# A helical minibinder meets a NIPSNAP domain-containing protein

We begin with a 94-residue minibinder that lays two helices against its target, a NIPSNAP domain-containing protein.

The starting binder: HLSKGELRRRLREVREEADEYIARFAREIKALRRKLRARVRAVEARYKGRKAERKIEALEREFEREREEAAARYLPRHAEYLEQKAEIRRELEQ

The target, possibly one domain of the full protein: MTSQLRIYTMKPGAMEPFVALWREHVVPARAVYGFGVTGSWTTPDGAEFVWVVEFDGDLAAFEAADKAYYDSPERAALPTSPAEYIASMDLRMLAPVA

Here is the predicted structure of the unmutated complex.
């Protein structure tokens, strides 16, 4: 299992439309490529959207699936680009604590 | 027909059904990827070099077709859930 922490700083006013896009379109499109959602959160000030994406495979398989997703017709078919809502991103690969 | 409270309850129910439906789809895709991994391991145990690469490429193309077929079964129904939610949201605004 490979997981990635994703922390998005949202543009002003963008949280509600972003969460709708994410839930209704991003999550299903990523599911085509084998990704799941470990969890999702916002920070108390409402400025950041945080989620953990997971993939049943090693890092190389995760990276290959991630490239396939970003190159995919499903990603291209999103009604709005997620980047229109996001001011900045902090993405970190995670390892489980044994 | 429905009160605002009943509409909000129905909206939550449709969302929960849609989320579970996508979870089933994700499990199906995960199973297809496990099948691909097992078949790739079998090829790597038996073949080397360019012959192994060609066989793995064929398995990957088969996986892609299977993934597309699963998406064709699941995503249209998911879109119906999204339309149901949109309709309920419009009624709530009236």
């Amino acid at each position: 299992m490979t997981s990635q922490l994703r922390i998005y700083t949202m543009k002003p006013g963008a949280m509600e439309p972003f969460v709708a896009l994410w839930r209704e379109h991003v999550v299903p499109a990523r599911a085509v490529y084998g990704f799941g959602v470990t969890g999702s959160w916002t920070t108390p000030d409402g400025a950041e959207f945080v989620w953990v994406v997971e993939f049943d495979g090693d890092l190389a398989a995760f990276e290959a699936a991630d490239k396939a997703y970003y190159d995919s017709p499903e990603r291209a078919a999103l009604p709005t680009s997620p980047a229109e809502y996001i001011a900045s991103m902090d993405l970190r690969m995670l390892a489980p604590v044994a | 027909h429905l009160s605002k409270g009943e509409l909000r309850r129905r909206l939550r129910e449709v969302r929960e059904e849609a989320d579970e439906y996508i979870a089933r789809f994700a499990r199906e895709i995960k199973a297809l990827r496990r099948k691909l991994r097992a078949r790739v391991r079998a090829v790597e145990a038996r073949y080397k070099g360019r012959k192994a690469e060609r066989k793995i490429e064929a398995l990957e193309r088969e996986f892609e077709r299977e993934r597309e077929e699963a998406a064709a079964r699941y995503l249209p129904r998911h879109a119906e859930y999204l339309e149901q939610k949109a309709e309920i949201r419009r009624e709530l605004e009236q």

All structures and binding outcomes here are computed, not measured.

The binder covers a hydrophobic patch formed by the target's Pro28, Ala31 and Val32, using Ile22, Phe25 and Ile29 from its first helix and Arg67 and His78 from its second. Around that patch, its basic side chains pair with two target acids, Glu24 and Asp56. Every replacement is made in the binder, and each mutant is built on and compared with the best design so far, the current lead.

## 1. Glutamate in place of Arg33

Arg33, on the first helix, rests against the target's Phe55. Glutamate here is predicted to destabilize the complex severely, so we keep the starting design. No reliable binding pose emerges. The shorter side chain may lose the packing while bringing negative charge toward the target's Asp56.

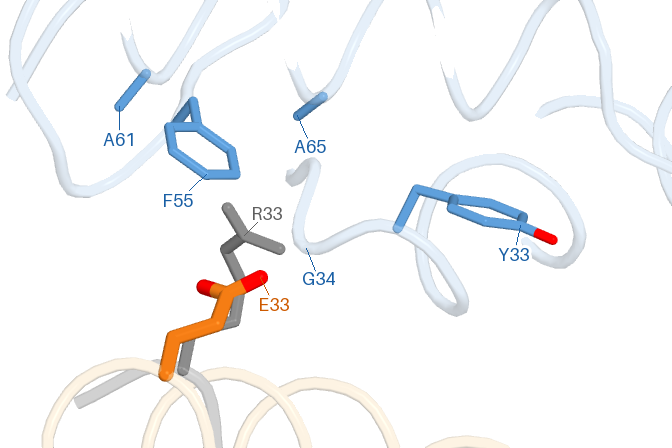
Glutamate in place of Arg33, with the old side chain gray, the new one orange, and target residues including Tyr33, Gly34 and Phe55 blue. These views use one predicted model apiece and draw its polar contacts as dashes; only those that persist from model to model count as bonds in the text.

## 2. Glutamate in place of Lys30

One turn away, Lys30 lies against the target's Asp56. Reversing its charge is predicted to destabilize the complex greatly, and the lead stands. The binder cannot be placed with confidence, but repulsion between the two acids is a natural explanation.

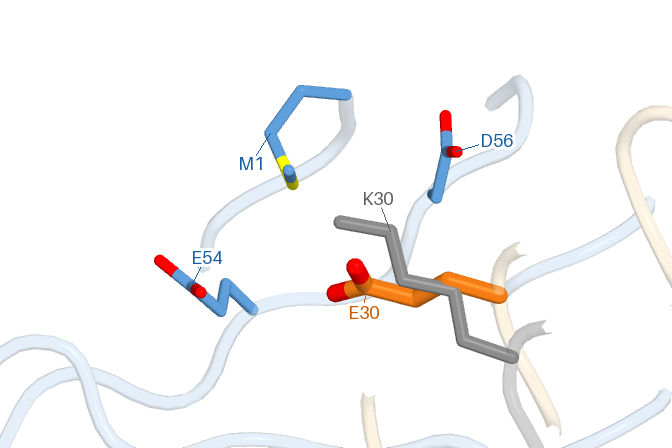
Glutamate in place of Lys30, near the target's Met1, Glu54 and Asp56.

## 3. Arginine in place of Phe25, phenylalanine in place of Arg67, tyrosine in place of Leu82

Phe25 covers the target's Ala31 and Val32, Arg67 meets its Val32 and Tyr33, and Leu82 touches its Glu24. Together, the replacements are predicted to destabilize the complex sharply, and none is kept. There is no dependable pose to inspect. A charge on the hydrophobic patch could be costly, though any of the three may contribute.

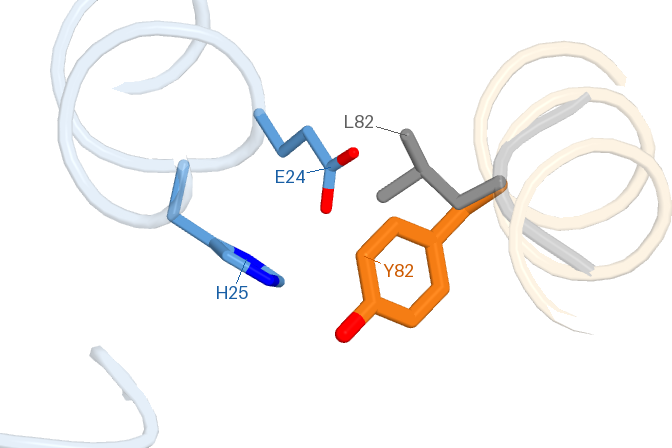
Tyrosine in place of Leu82, overlaid on the earlier pose beside the target's Glu24 and His25.

## 4. Phenylalanine in place of Ile22, aspartate in place of Lys30, histidine in place of Arg34

Ile22 sits on the target's Pro28, while Lys30 and Arg34 both meet its Asp56, the arginine through a salt bridge. The prediction is a greatly destabilized complex, so the lead stays. The pose is uncertain. Lost charge complementarity and crowding by the new phenyl ring are both plausible, and we cannot separate them.

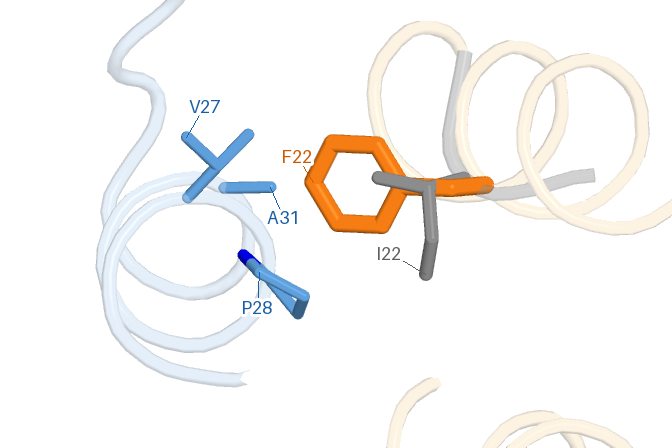
Phenylalanine in place of Ile22, overlaid on the earlier pose with the target's Val27, Pro28 and Ala31.

## 5. Leucine in place of Lys85

On the second helix, Lys85 forms a salt bridge with the target's Glu24. Leucine is predicted to stabilize the complex, and this mutant becomes the current lead. The new side chain only grazes that glutamate, so its contacts do not explain the gain. Perhaps the binder's Arg89 already supplies enough charge there, while leucine supports the helix.

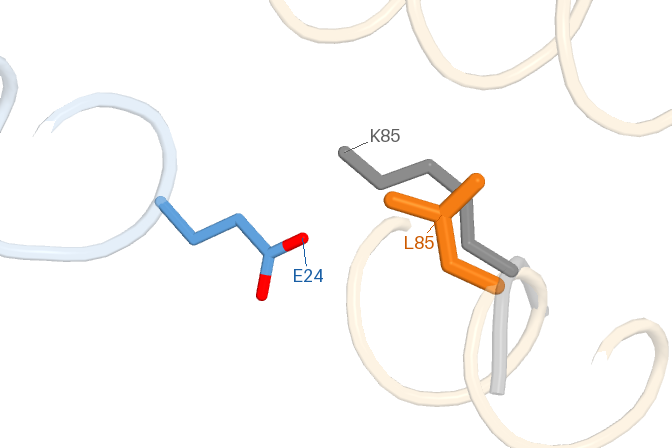
Leucine in place of Lys85, beside the target's Glu24.

## 6. Tyrosine in place of Arg67

Arg67 leans on the target's Val32 and Tyr33. Tyrosine is predicted to destabilize the complex markedly, and we drop it. No convincing pose remains. Both mutants with an aromatic residue here fare badly, which suggests that a rigid ring cannot fit where the long, flexible arginine does.

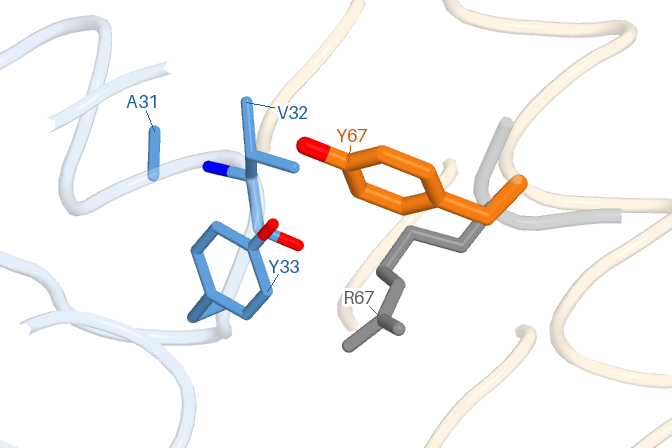
Tyrosine in place of Arg67, overlaid on the earlier pose with the target's Ala31, Val32 and Tyr33.

## 7. Alanine in place of Asp19

In the current lead, Asp19 on the first helix makes a salt bridge with the target's Arg23. Trimming it to alanine is predicted to destabilize the complex strongly, so aspartate stays. The binder's placement becomes uncertain, possibly because this lead relies on that charge pair to position the helix.

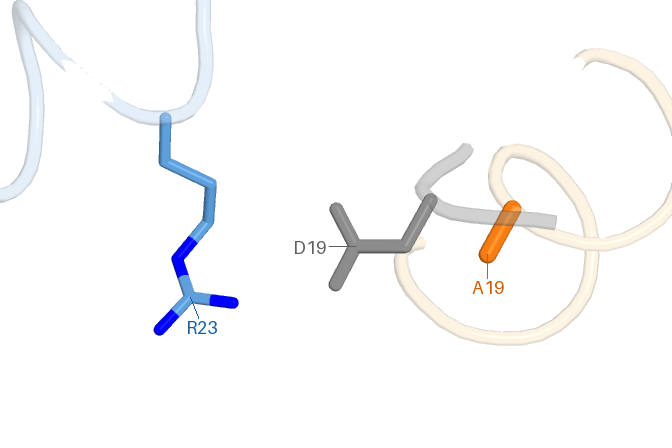
Alanine in place of Asp19, overlaid on the earlier pose near the target's Arg23.

## 8. Leucine in place of Ile22

Ile22 contacts the target's Pro28 in the hydrophobic patch. Its isomer leucine is predicted to stabilize the complex greatly, and we carry it forward with Leu85.

Leu22 itself only brushes the target's Val27, Pro28 and Ala31, but look at the second helix. The binder's Ala71 now meets the target's Val32, and the binder's Tyr74 meets the target's Pro28. The binder's His78 trades packing against the target's Glu24 for a hydrogen bond to that residue's backbone. Moving the side chain's branch point outward may let both helices settle better. The salt bridge from Asp19 to the target's Arg23 disappears, so it seems dispensable in this arrangement.

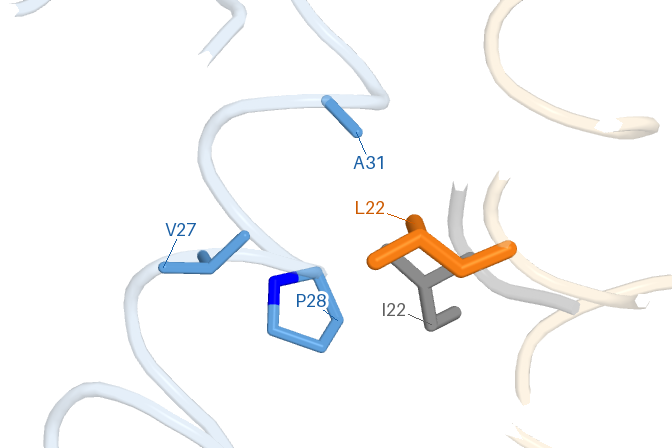
Leucine in place of Ile22, with the target's Val27, Pro28 and Ala31.

## 9. Glutamate in place of Arg41

Arg41, farther along the first helix, has no lasting contact with the target. With glutamate, predicted stability is essentially unchanged, and we keep the current lead. The new residue makes no lasting contact either, so this charge reversal is probably tolerated because it lies outside the interface.

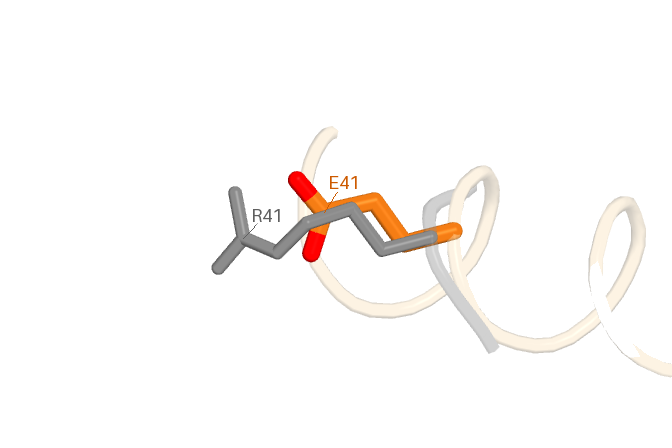
Glutamate in place of Arg41, with no target residue near enough to draw.

## 10. Glutamine in place of Ala71

Ala71, on the second helix, sets its methyl group against the target's Val32. Glutamine is predicted to destabilize the complex and is not kept. Yet it preserves that contact and adds a hydrogen bond to the target's Glu74, while the binder's Leu22 and Leu85 gain packing against the target's Val27 and Glu24, respectively. These contacts do not explain the loss. Confining a larger polar side chain may cost more than it returns.

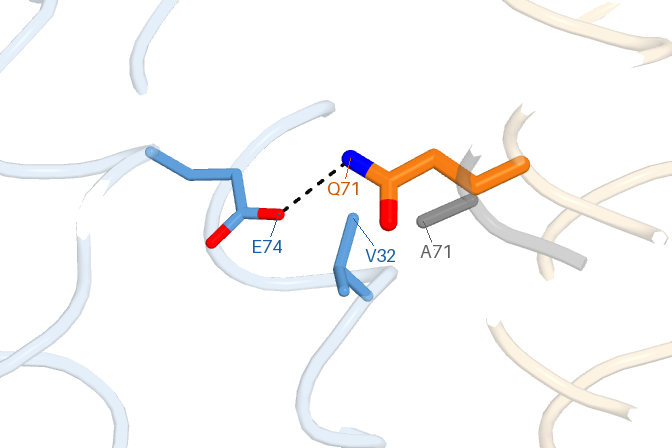
Glutamine in place of Ala71, near the target's Val32 and Glu74.

## 11. Threonine in place of Leu82

Leu82, also on the second helix, rests on the target's Glu24. Threonine is predicted to leave the complex about as stable as before, and the lead is unchanged. It touches the target's Glu24 and His25, and the binder's His78 and Leu85 gain packing against that glutamate. Meanwhile, the binder's Arg34 loses its salt bridge to the target's Asp56, so gains and losses may cancel.

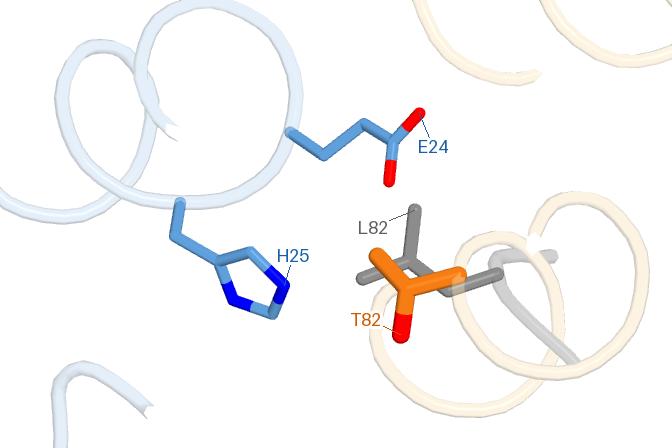
Threonine in place of Leu82, beside the target's Glu24 and His25.

## 12. Lysine in place of Arg33, glutamine in place of Arg37, lysine in place of Arg89

Arg33 lies on the target's Phe55, Arg37 holds its Asp56 by a salt bridge and a backbone hydrogen bond, and Arg89 pairs with its Glu24. This combination is predicted to destabilize the complex, so the arginines stay. Both lysines preserve the old contacts, and Lys33 adds a hydrogen bond to the backbone of the target's Asp56. Gln37, however, lets go of the target. That makes it the likeliest cause, although it is not tested alone.

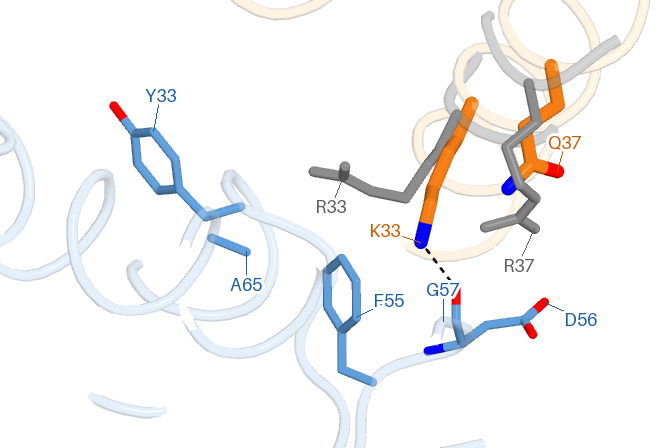
Lysine in place of Arg33 and glutamine in place of Arg37, with target residues including Tyr33, Phe55 and Asp56.

## 13. Glutamate in place of Ile29, alanine in place of Lys30, glutamate in place of Leu82

In the current lead, Ile29 skims the target's Ala31, Val32 and Gly34. The binder's Lys30 has no persistent partner, and its Leu82 meets the target's Glu24. The replacements are predicted to destabilize the complex severely, and we discard them. Without a trustworthy pose, we can only suspect the acids, one introduced beside a hydrophobic surface and the other beside a like charge.

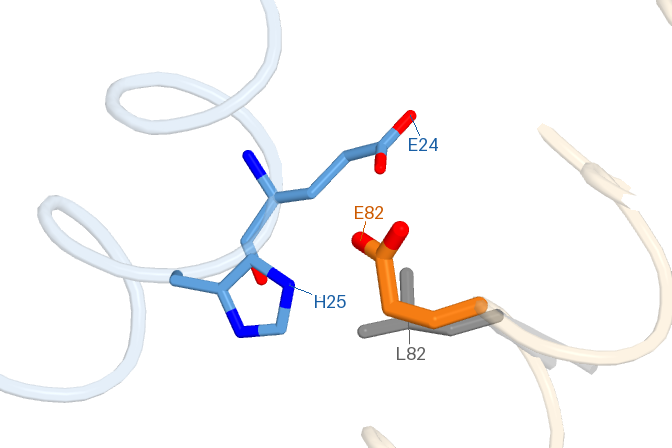
Glutamate in place of Leu82, overlaid on the earlier pose with the target's Glu24 and His25.

## 14. Tryptophan in place of Phe25

Phe25 spreads its ring over the target's Ala31 and Val32. Tryptophan is predicted neither to stabilize nor to destabilize the complex appreciably, so phenylalanine remains. The binder adopts a different pose, with Trp25 against the target's Val32 and Glu74. The larger ring seems to be accommodated by repositioning, with no net benefit.

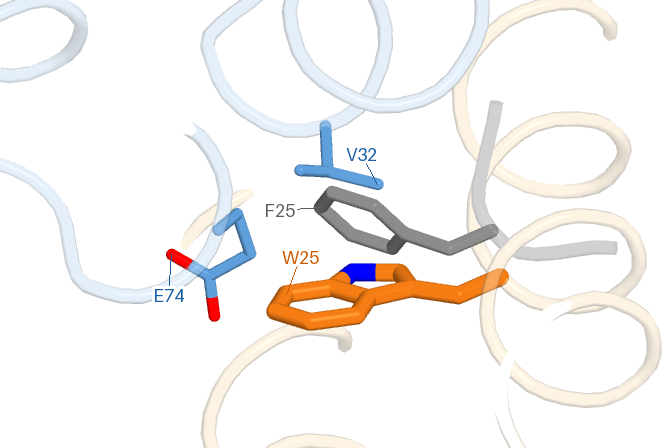
Tryptophan in place of Phe25, with the old binder overlaid on the new pose near the target's Val32 and Glu74.

## 15. Phenylalanine in place of Arg37, arginine in place of His78, methionine in place of Leu82

Arg37 grips the target's Asp56. The binder's His78 touches the target's Pro28 and hydrogen-bonds to the backbone of its Glu24, a residue that Leu82 also contacts. We get a large predicted destabilization of the complex, and the lead holds. No pose is well defined. Disturbing polar anchors on both helices could account for this, but no single replacement can be blamed.

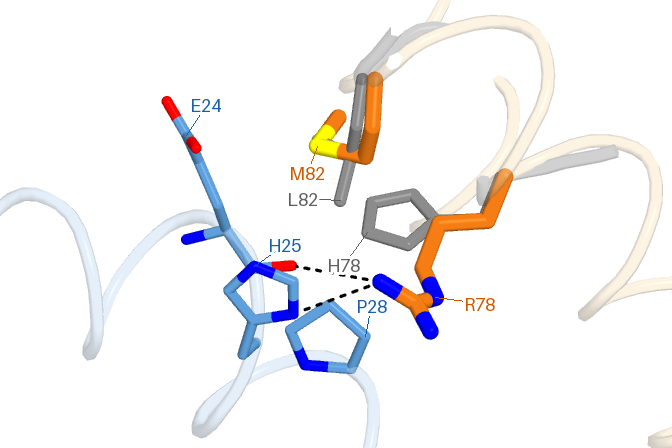
Arginine in place of His78 and methionine in place of Leu82, with the target's Glu24, His25 and Pro28.

## 16. Tyrosine in place of Arg15, aspartate in place of Glu68, arginine in place of Leu75

Arg15, close to the target's like-charged Arg23 in the starting design, has no regular partner in the current lead. On the second helix, Glu68 has none either, and Leu75 just reaches the target's Glu74. Together, the replacements are predicted to stabilize the complex, and all three enter the lead.

Tyr15 lies against the target's Arg23 and Glu24 and hydrogen-bonds to the latter. Arg75 forms a salt bridge with the target's Glu74, although Asp68 puts a like charge near that same acid. The binder's Asp19 regains its bridge to the target's Arg23, and Leu85 settles against the target's Glu24. The new attractions probably outweigh the repulsion, but the credit belongs to the set.

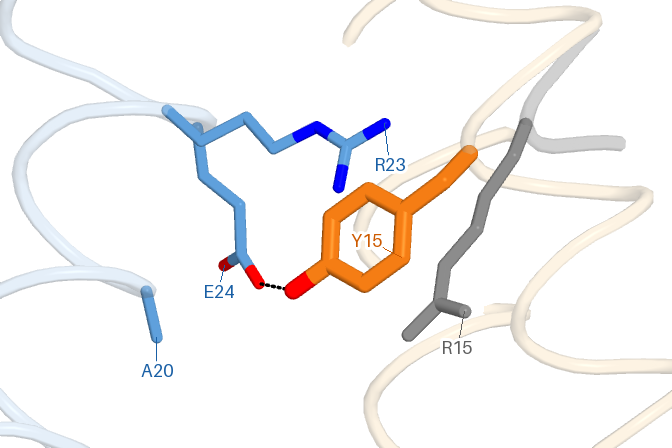
Tyrosine in place of Arg15, near the target's Ala20, Arg23 and Glu24.

## What this target wants from a binder

The best design carries Tyr15, Leu22, Asp68, Arg75 and Leu85, and its complex is predicted to be far more stable than the starting one, with a confidently modelled interface.

Its sequence: HLSKGELRRRLREVYEEADEYLARFAREIKALRRKLRARVRAVEARYKGRKAERKIEALEREFERERDEAAARYRPRHAEYLEQLAEIRRELEQ

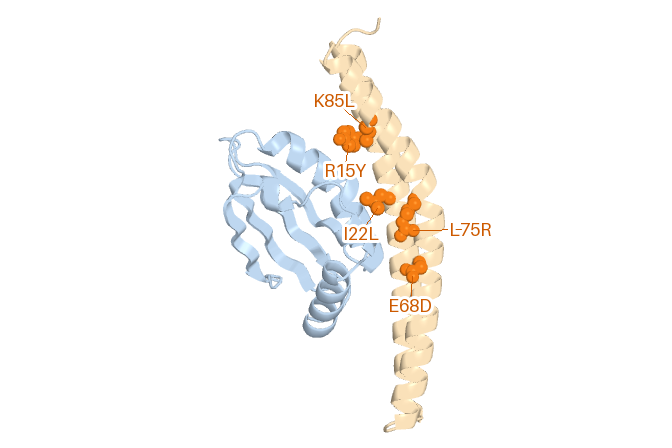
The whole final complex, with the target pale blue, the binder pale orange, and side chains that differ from the start as orange spheres.

The predictions favor a closely fitted cover for the target's Pro28, Ala31 and Val32. On the binder, that means Leu22, an aromatic ring at position 25, Ile29, a small Ala71 and a flexible Arg67, supported by Tyr74 and His78. Shape appears to matter here, since the largest predicted gain comes from exchanging one isomer for another.

Around the patch, they favor complementary charges: the binder's Arg37 for the target's Asp56, its Arg75 for the target's Glu74, a basic residue at position 89 for the target's Glu24, and its Asp19 for the target's Arg23. Binder positions 30 and 33 are best left basic. Uncharged side chains complete the packing around the target's Glu24, namely Tyr15, Leu85, and leucine or threonine at position 82. Remember that Tyr15 and Arg75 are supported only as part of a combination.

On the binder, the predictions argue against acids at positions 30 and 33, an aromatic ring at 67, glutamine at 71 and alanine at 19. More tentatively, because the replacements come in groups, they also argue against putting a charge at 25 or 29 and against giving up Arg37.